# Reading a nanobody interface with a TonB C-terminal domain

How can a nanobody cover a patch of aromatic rings, prolines and aliphatic side chains while accommodating the acidic groups beside it? Burying nonpolar surface is favorable, but a charge stripped of water needs a partner. This site, on a TonB C-terminal domain-containing protein from Novosphingobium, presents both problems.

Target sequence, possibly one domain of the protein: MVCRPAGLGLTGTVRLAFRLDETGAPTHAQVVGPSGMAMLDRAALQALRRAAPFPAPPEDMRPGIEDFEVEIRFG

Starting nanobody: QVQLVESGGALVQPGGSLRLSCAASGFTVSGKWMRWYRQAPGKEREWVAGMIGPLGGTSYEDSVKGRFTISRDDARNTVYLQMNSLKPEDTAVYYCNVYDGDDYWGQGTQVTVSS

The predicted pose of the binder on its target:
């Protein structure tokens, strides 16, 4: 998913890691591949929260334990 | 009617690559938990990789991380599993799965890694 920050001319890629609880809400969200710009890194975490709720994970995906990754591109 | 049809299984040499496809109908793949499982002879079915949500969040079983990549083509309503650096222990029937409160399975496609 490509996101546009409020600031003009800002581009970058942020990799996030997170888990999902039993309701599909993101937990333990963290930047694992920073863009080099704190504003874009924070915007990526906000984009993950705005994508919630995810569909509730099936039991064998071990809610609260299994790690997921996503790449957010700006610009 | 929910349907999943796997294809692309083959006999390959160790170190080789293979791409599996899962063509879906009766639902939109981008809105559901899409997963790959595999089952080797005499073993229980095990989860391999999963993809969820419009952002395309991905997760992998430890033994396949860095070698396998799950991906999705929304226009074709198809999920893929790119398998690189294949090992004999990857030999199994690979199943596509969708979860939406219940599990739906494809028929499976055989992958055999042998020298």
């Amino acid at each position: 998913m490509v996101c546009r920050p409020a600031g003009l001319g800002l581009t970058g890629t942020v990799r996030l890691a997170f888990r999902l609880d039993e309701t599909g809400a993101p937990t333990h969200a963290q930047v694992v591949g920073p863009s080099g710009m704190a504003m874009l890194d924070r915007a990526a975490l906000q984009a993950l929260r705005r994508a919630a709720p995810f569909p509730a994970p099936p039991e064998d995906m071990r809610p609260g334990i299994e790690d997921f990754e996503v790449e957010i591109r700006f610009g | 009617q929910v349907q999943l049809v796997e294809s692309g299984g083959a006999l390959v040499q160790p170190g080789g690559s293979l791409r599996l496809s899962c063509a879906a109908s009766g639902f939109t793949v981008s809105g559901k938990w899409m997963r790959w499982y595999r089952q080797a002879p005499g073993k229980e079915r095990e989860w391999v990789a999963g993809m969820i949500g419009p952002l395309g969040g991905t997760s992998y079983e430890d033994s396949v991380k860095g070698r396998f990549t799950i991906s999705r083509d929304d226009a074709r309503n198809t999920v893929y599993l790119q398998m690189n650096s294949l090992k004999p222990e990857d030999t199994a029937v690979y199943y596509c799965n969708v979860y939406d409160g219940d599990d739906y399975w494809g028929q499976g496609t055989q992958v055999t890694v042998s020298s």

The structures here are models, and every effect on binding is predicted from them rather than measured. Numbering is sequential along each chain, not by an antibody scheme. Each mutant is made from and compared with the current lead, initially the starting nanobody. Mutated residues belong to the nanobody, and the partners they touch belong to the target.

## Around the target's D60 and M61

R35 in CDR1 forms a salt bridge with target D60 and lies against P58 and M61. What does R35N do?

Prediction: Binding is reduced, and the model cannot place the mutant reliably. Short, neutral asparagine probably lacks the reach and charge to partner D60.

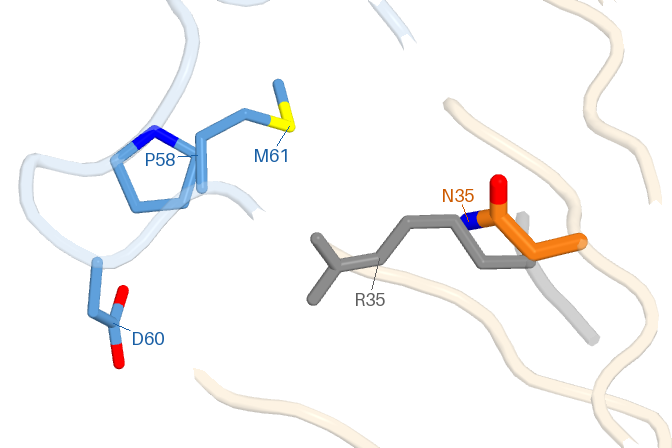
R35N beside target P58, D60 and M61, with the old side chain gray, the new one orange and target residues blue. The close-ups each come from a single predicted structure, whose polar contacts are dashed; only those that persist from model to model count as bonds in the text.

G50 in CDR2 has no consistent partner. What follows from G50L?

Prediction: The mutation is predicted to be harmless, and the current lead stays. Leucine reaches target M61 and F68, but these contacts bring no clear benefit.

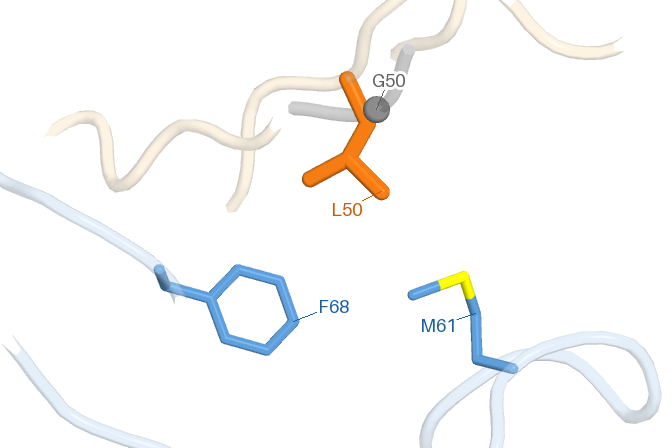
G50L with target M61 and F68.

## CDR2, CDR3 and the target's aromatic patch

G57 grazes target F68, E69 and V70, T58 shares a backbone hydrogen bond with E69, and Y99 in CDR3 rests on P58. How do G57I, T58H and Y99R fare together?

Prediction: The modelled interaction gets stronger, making this the current lead. I57 nestles among target F18, F54, F68 and V70. H58 keeps the backbone bond and adds contact and hydrogen bonding with E69, while R99 still meets P58. Filling a nonpolar hollow is a plausible explanation, though no mutation is tested alone.

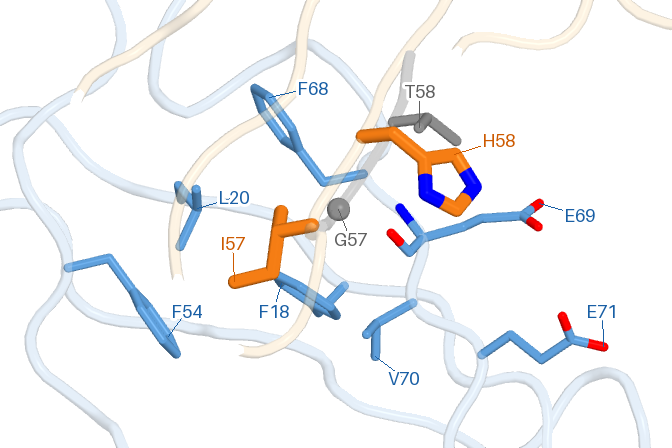
G57I and T58H near target F18, F54, F68, E69 and V70.

W33 in CDR1 covers target L20, P55 to P58, M61 and F68, and hydrogen-bonds to the P55 and A56 backbone. G50 skims M61, while S59 touches F68 and hydrogen-bonds to E66 and the D67 backbone. What about W33L, G50Y and S59K?

Prediction: Binding is greatly reduced, with no dependable placement. Losing tryptophan's broad ring and hydrogen-bond donor is a likely cause, but the other mutations may contribute.

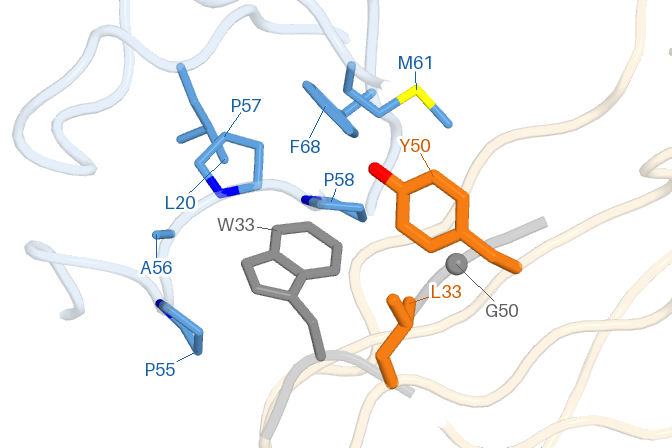
W33L and G50Y near target L20, P55 to P58, M61 and F68.

I57 sits among target F18, F54, F68 and V70, and R99 touches P58. What is the effect of I57L with R99D?

Prediction: The pair is expected to reduce affinity sharply. L57 misses F68, and D99 has no lasting partner. Altered branching may spoil the fit, or aspartate may be repelled by the acidic surface near target D60.

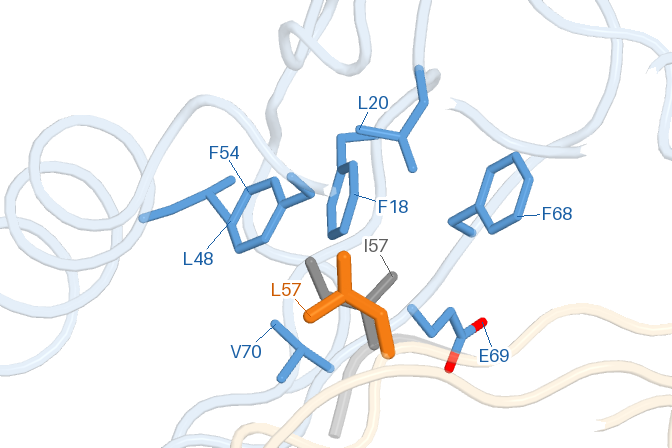
I57L among target F18, F54, F68 and V70.

With R99 against target P58, what happens in R99K?

Prediction: Binding is essentially unchanged, so the current lead stands. Lysine keeps the positive charge but makes no stable contact, suggesting that touching P58 from here matters little.

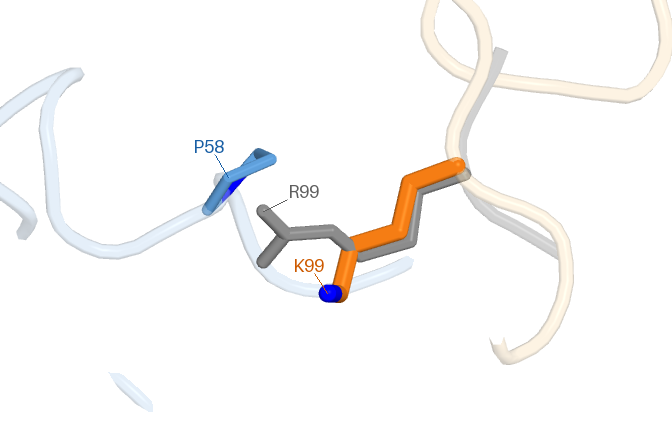
R99K beside target P58.

L55 in CDR2 touches target M1, L48, A51 and F54, while I57 contacts F18, F54, F68 and V70. How does L55G combine with I57L?

Prediction: The modelled interaction gets much weaker. G55 offers only a backbone hydrogen bond to M1, L57 misses V70, and nanobody W33 loses target L20. Reduced nonpolar coverage probably matters, although the two mutations cannot be separated.

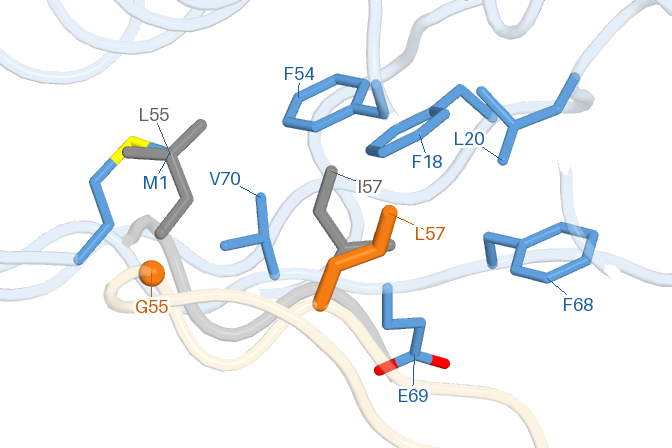
L55G and I57L near target M1, F18, F54, F68 and V70.

## The target's proline-rich loop and neighboring surfaces

W33 spans target L20, P55 to P58, M61 and F68, with hydrogen bonds to the loop backbone. What does W33Y do alone?

Prediction: It is predicted to be very harmful. Tyrosine retains only P57, P58 and M61, and the backbone bonds disappear. Aromatic character alone seems insufficient without the indole's breadth and well-placed NH.

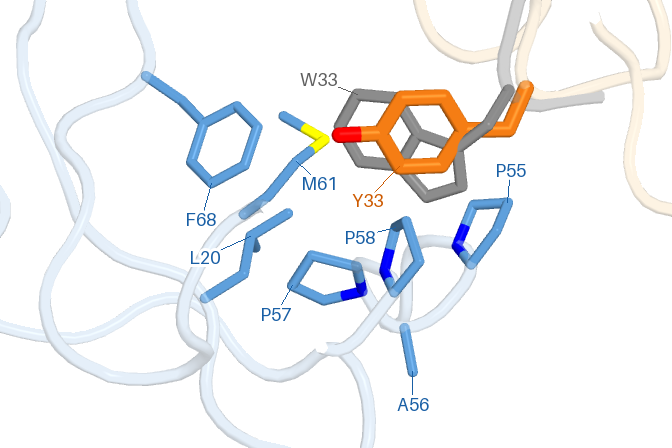
W33Y against target L20, P55 to P58, M61 and F68.

G50 brushes target M61, L55 touches M1, L48, A51 and F54, and G56 skirts E69 and V70. What comes of G50Y, L55V and G56S?

Prediction: Binding is reduced. Y50 meets M61, V55 keeps only M1 and F54, and S56 adds little. Nanobody R99 gains a salt bridge to target D60, but framework residues Y37 and W47 lose D60 and M61, respectively. The bulky tyrosine may be displacing them.

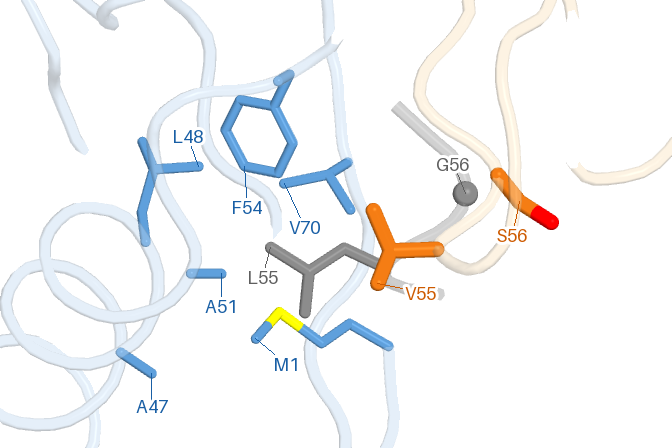
L55V and G56S near target M1, L48, A51, F54 and V70.

W33 covers the target's proline-rich loop, L55 contacts M1, L48, A51 and F54, and H58 lies along E69. How do W33Y, L55M and H58R fare?

Prediction: The modelled interaction gets far weaker. Y33 has no consistent contact, M55 misses L48, and R58 keeps only the backbone bond to E69. Given its effect alone, W33Y could account for the loss.

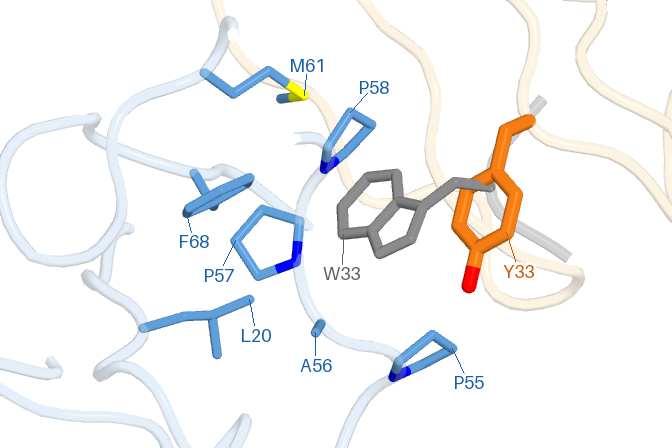
W33Y with target L20, P55 to P58, M61 and F68.

H58 touches and hydrogen-bonds to target E69, while R99 meets P58. What about H58R with R99I?

Prediction: This mutant is expected to reduce affinity. R58 retains only the backbone bond, forming no salt bridge with E69, and I99 still touches P58. Losing histidine's fit or the charge at 99 could be responsible.

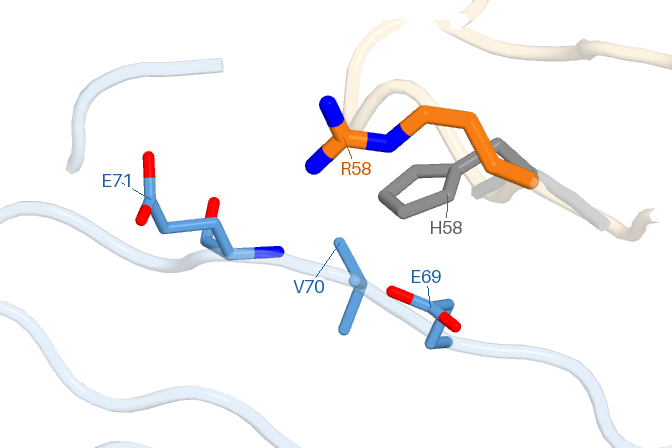
H58R beside target E69, V70 and E71.

## CDR2 near the target's M1 and E66

L55 rests against target M1, L48, A51 and F54. What does its isomer do in L55I?

Prediction: The mutation is predicted to be helpful and gives the current lead. I55 keeps M1 and F54 and gains a backbone hydrogen bond to M1, while losing L48 and A51. Its shape may seat the loop better, though the contacts alone do not explain the gain.

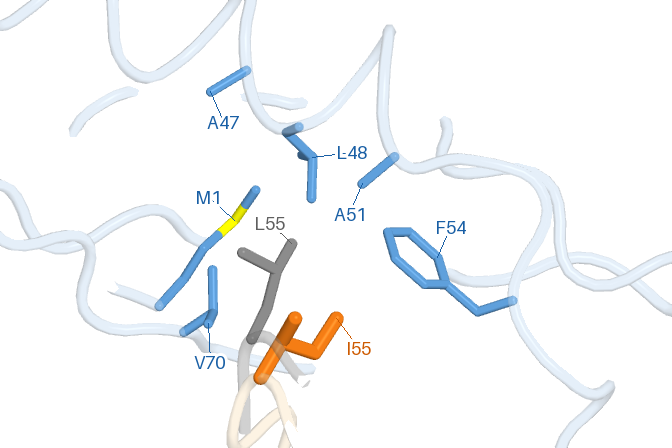
L55I near target M1, L48, A51 and F54.

R35 pairs with target D60 and touches P58 and M61. S59 contacts F68 and hydrogen-bonds to the D67 backbone. What follows from R35Q and S59T?

Prediction: Binding is greatly reduced. Q35 keeps only P58, whereas T59 preserves serine's contacts and adds M61. As with R35N, losing arginine is the likely problem, even though nanobody R99 now pairs with target D60.

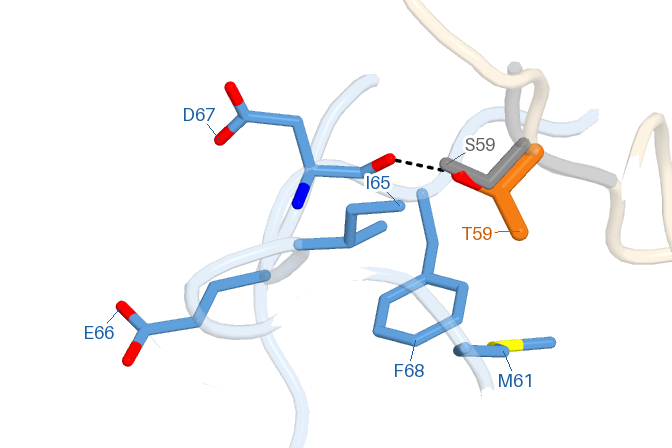
S59T near target M61, E66, D67 and F68.

I55 touches target M1 and F54 and shares a backbone hydrogen bond with M1. What is the effect of I55D?

Prediction: The modelled interaction gets much weaker, and the mutant's position is uncertain. A carboxylate would probably shed water here without finding a compensating partner.

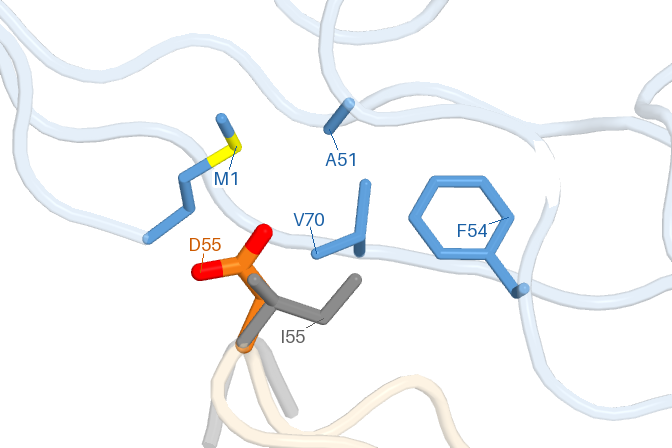
I55D laid onto the earlier design's pose, near target M1, A51, F54 and V70.

I52 touches target P55, while S59 meets F68 and the D67 backbone. How do I52L and S59H fare?

Prediction: They are expected to enhance affinity, and the mutant becomes the current lead. L52 reaches F54 as well as P55. H59 touches M61, E66 and F68, and hydrogen-bonds to E66 and the M61 and D67 backbone. Histidine's polar ring plausibly suits this mixed surface, but either mutation could supply the gain.

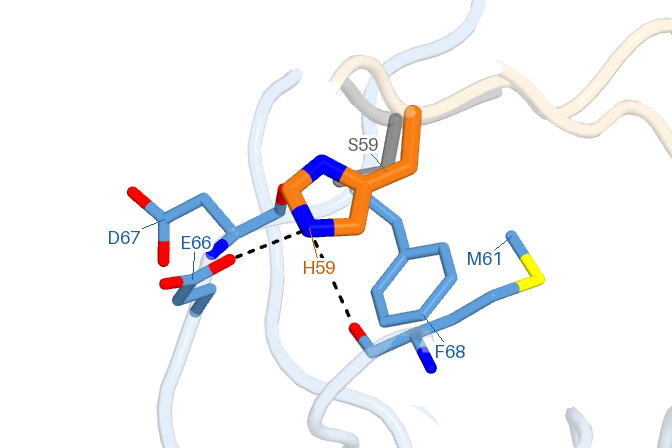
S59H with target M61, E66, D67 and F68.

G50 lightly contacts target M61, and H59 links M61, E66, D67 and F68. What happens with G50F and H59Y?

Prediction: The pair is predicted to be very harmful. F50 meets M61, and Y59 still hydrogen-bonds to E66 but loses the backbone bonds. Nanobody W33 and R35 both lose target M61, and W33 also loses P55, suggesting that the larger rings crowd the interface.

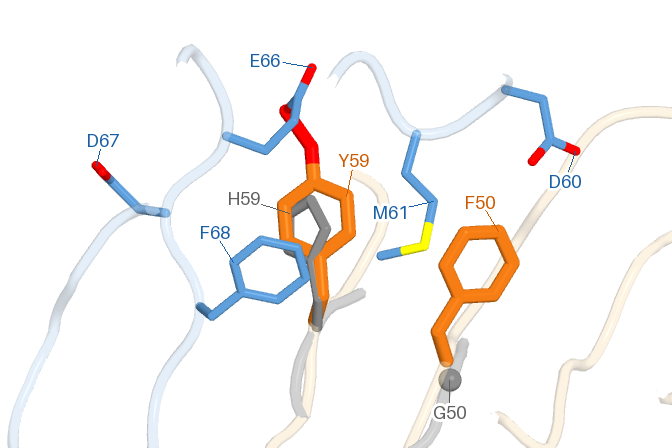
G50F and H59Y near target D60, M61, E66, D67 and F68.

## What this target wants

The best design carries I52L, L55I, G57I, T58H, S59H and Y99R. Its predicted binding is greatly improved over the start, and its interface is modelled with confidence.

Final nanobody: QVQLVESGGALVQPGGSLRLSCAASGFTVSGKWMRWYRQAPGKEREWVAGMLGPIGIHHYEDSVKGRFTISRDDARNTVYLQMNSLKPEDTAVYYCNVRDGDDYWGQGTQVTVSS

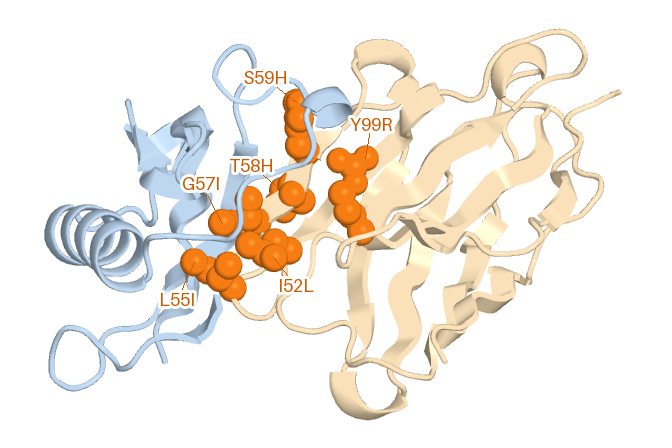
The final complex, with the target pale blue, the nanobody pale orange and side chains that differ from the start as orange spheres.

The predictions favor tryptophan at nanobody position 33, covering the target's proline-rich loop and bonding to its backbone. They favor arginine at 35 for target D60, supported by framework Y37, with W47 against target M61.

In CDR2, they favor branched nonpolar side chains around target F54: isoleucine at 55 and, on evidence from combined mutations, leucine at 52 and isoleucine at 57. Histidines at 58 and 59, also introduced in combinations, suit the backbone and acidic side chains from target E66 to E69. Position 99 accepts arginine or lysine about equally.

The models argue against smaller residues at 33, neutral amides at 35 and aspartate at 55. Aromatic rings at 50, leucine at 57 and aspartate at 99 also warrant caution, although each appears only alongside other mutations.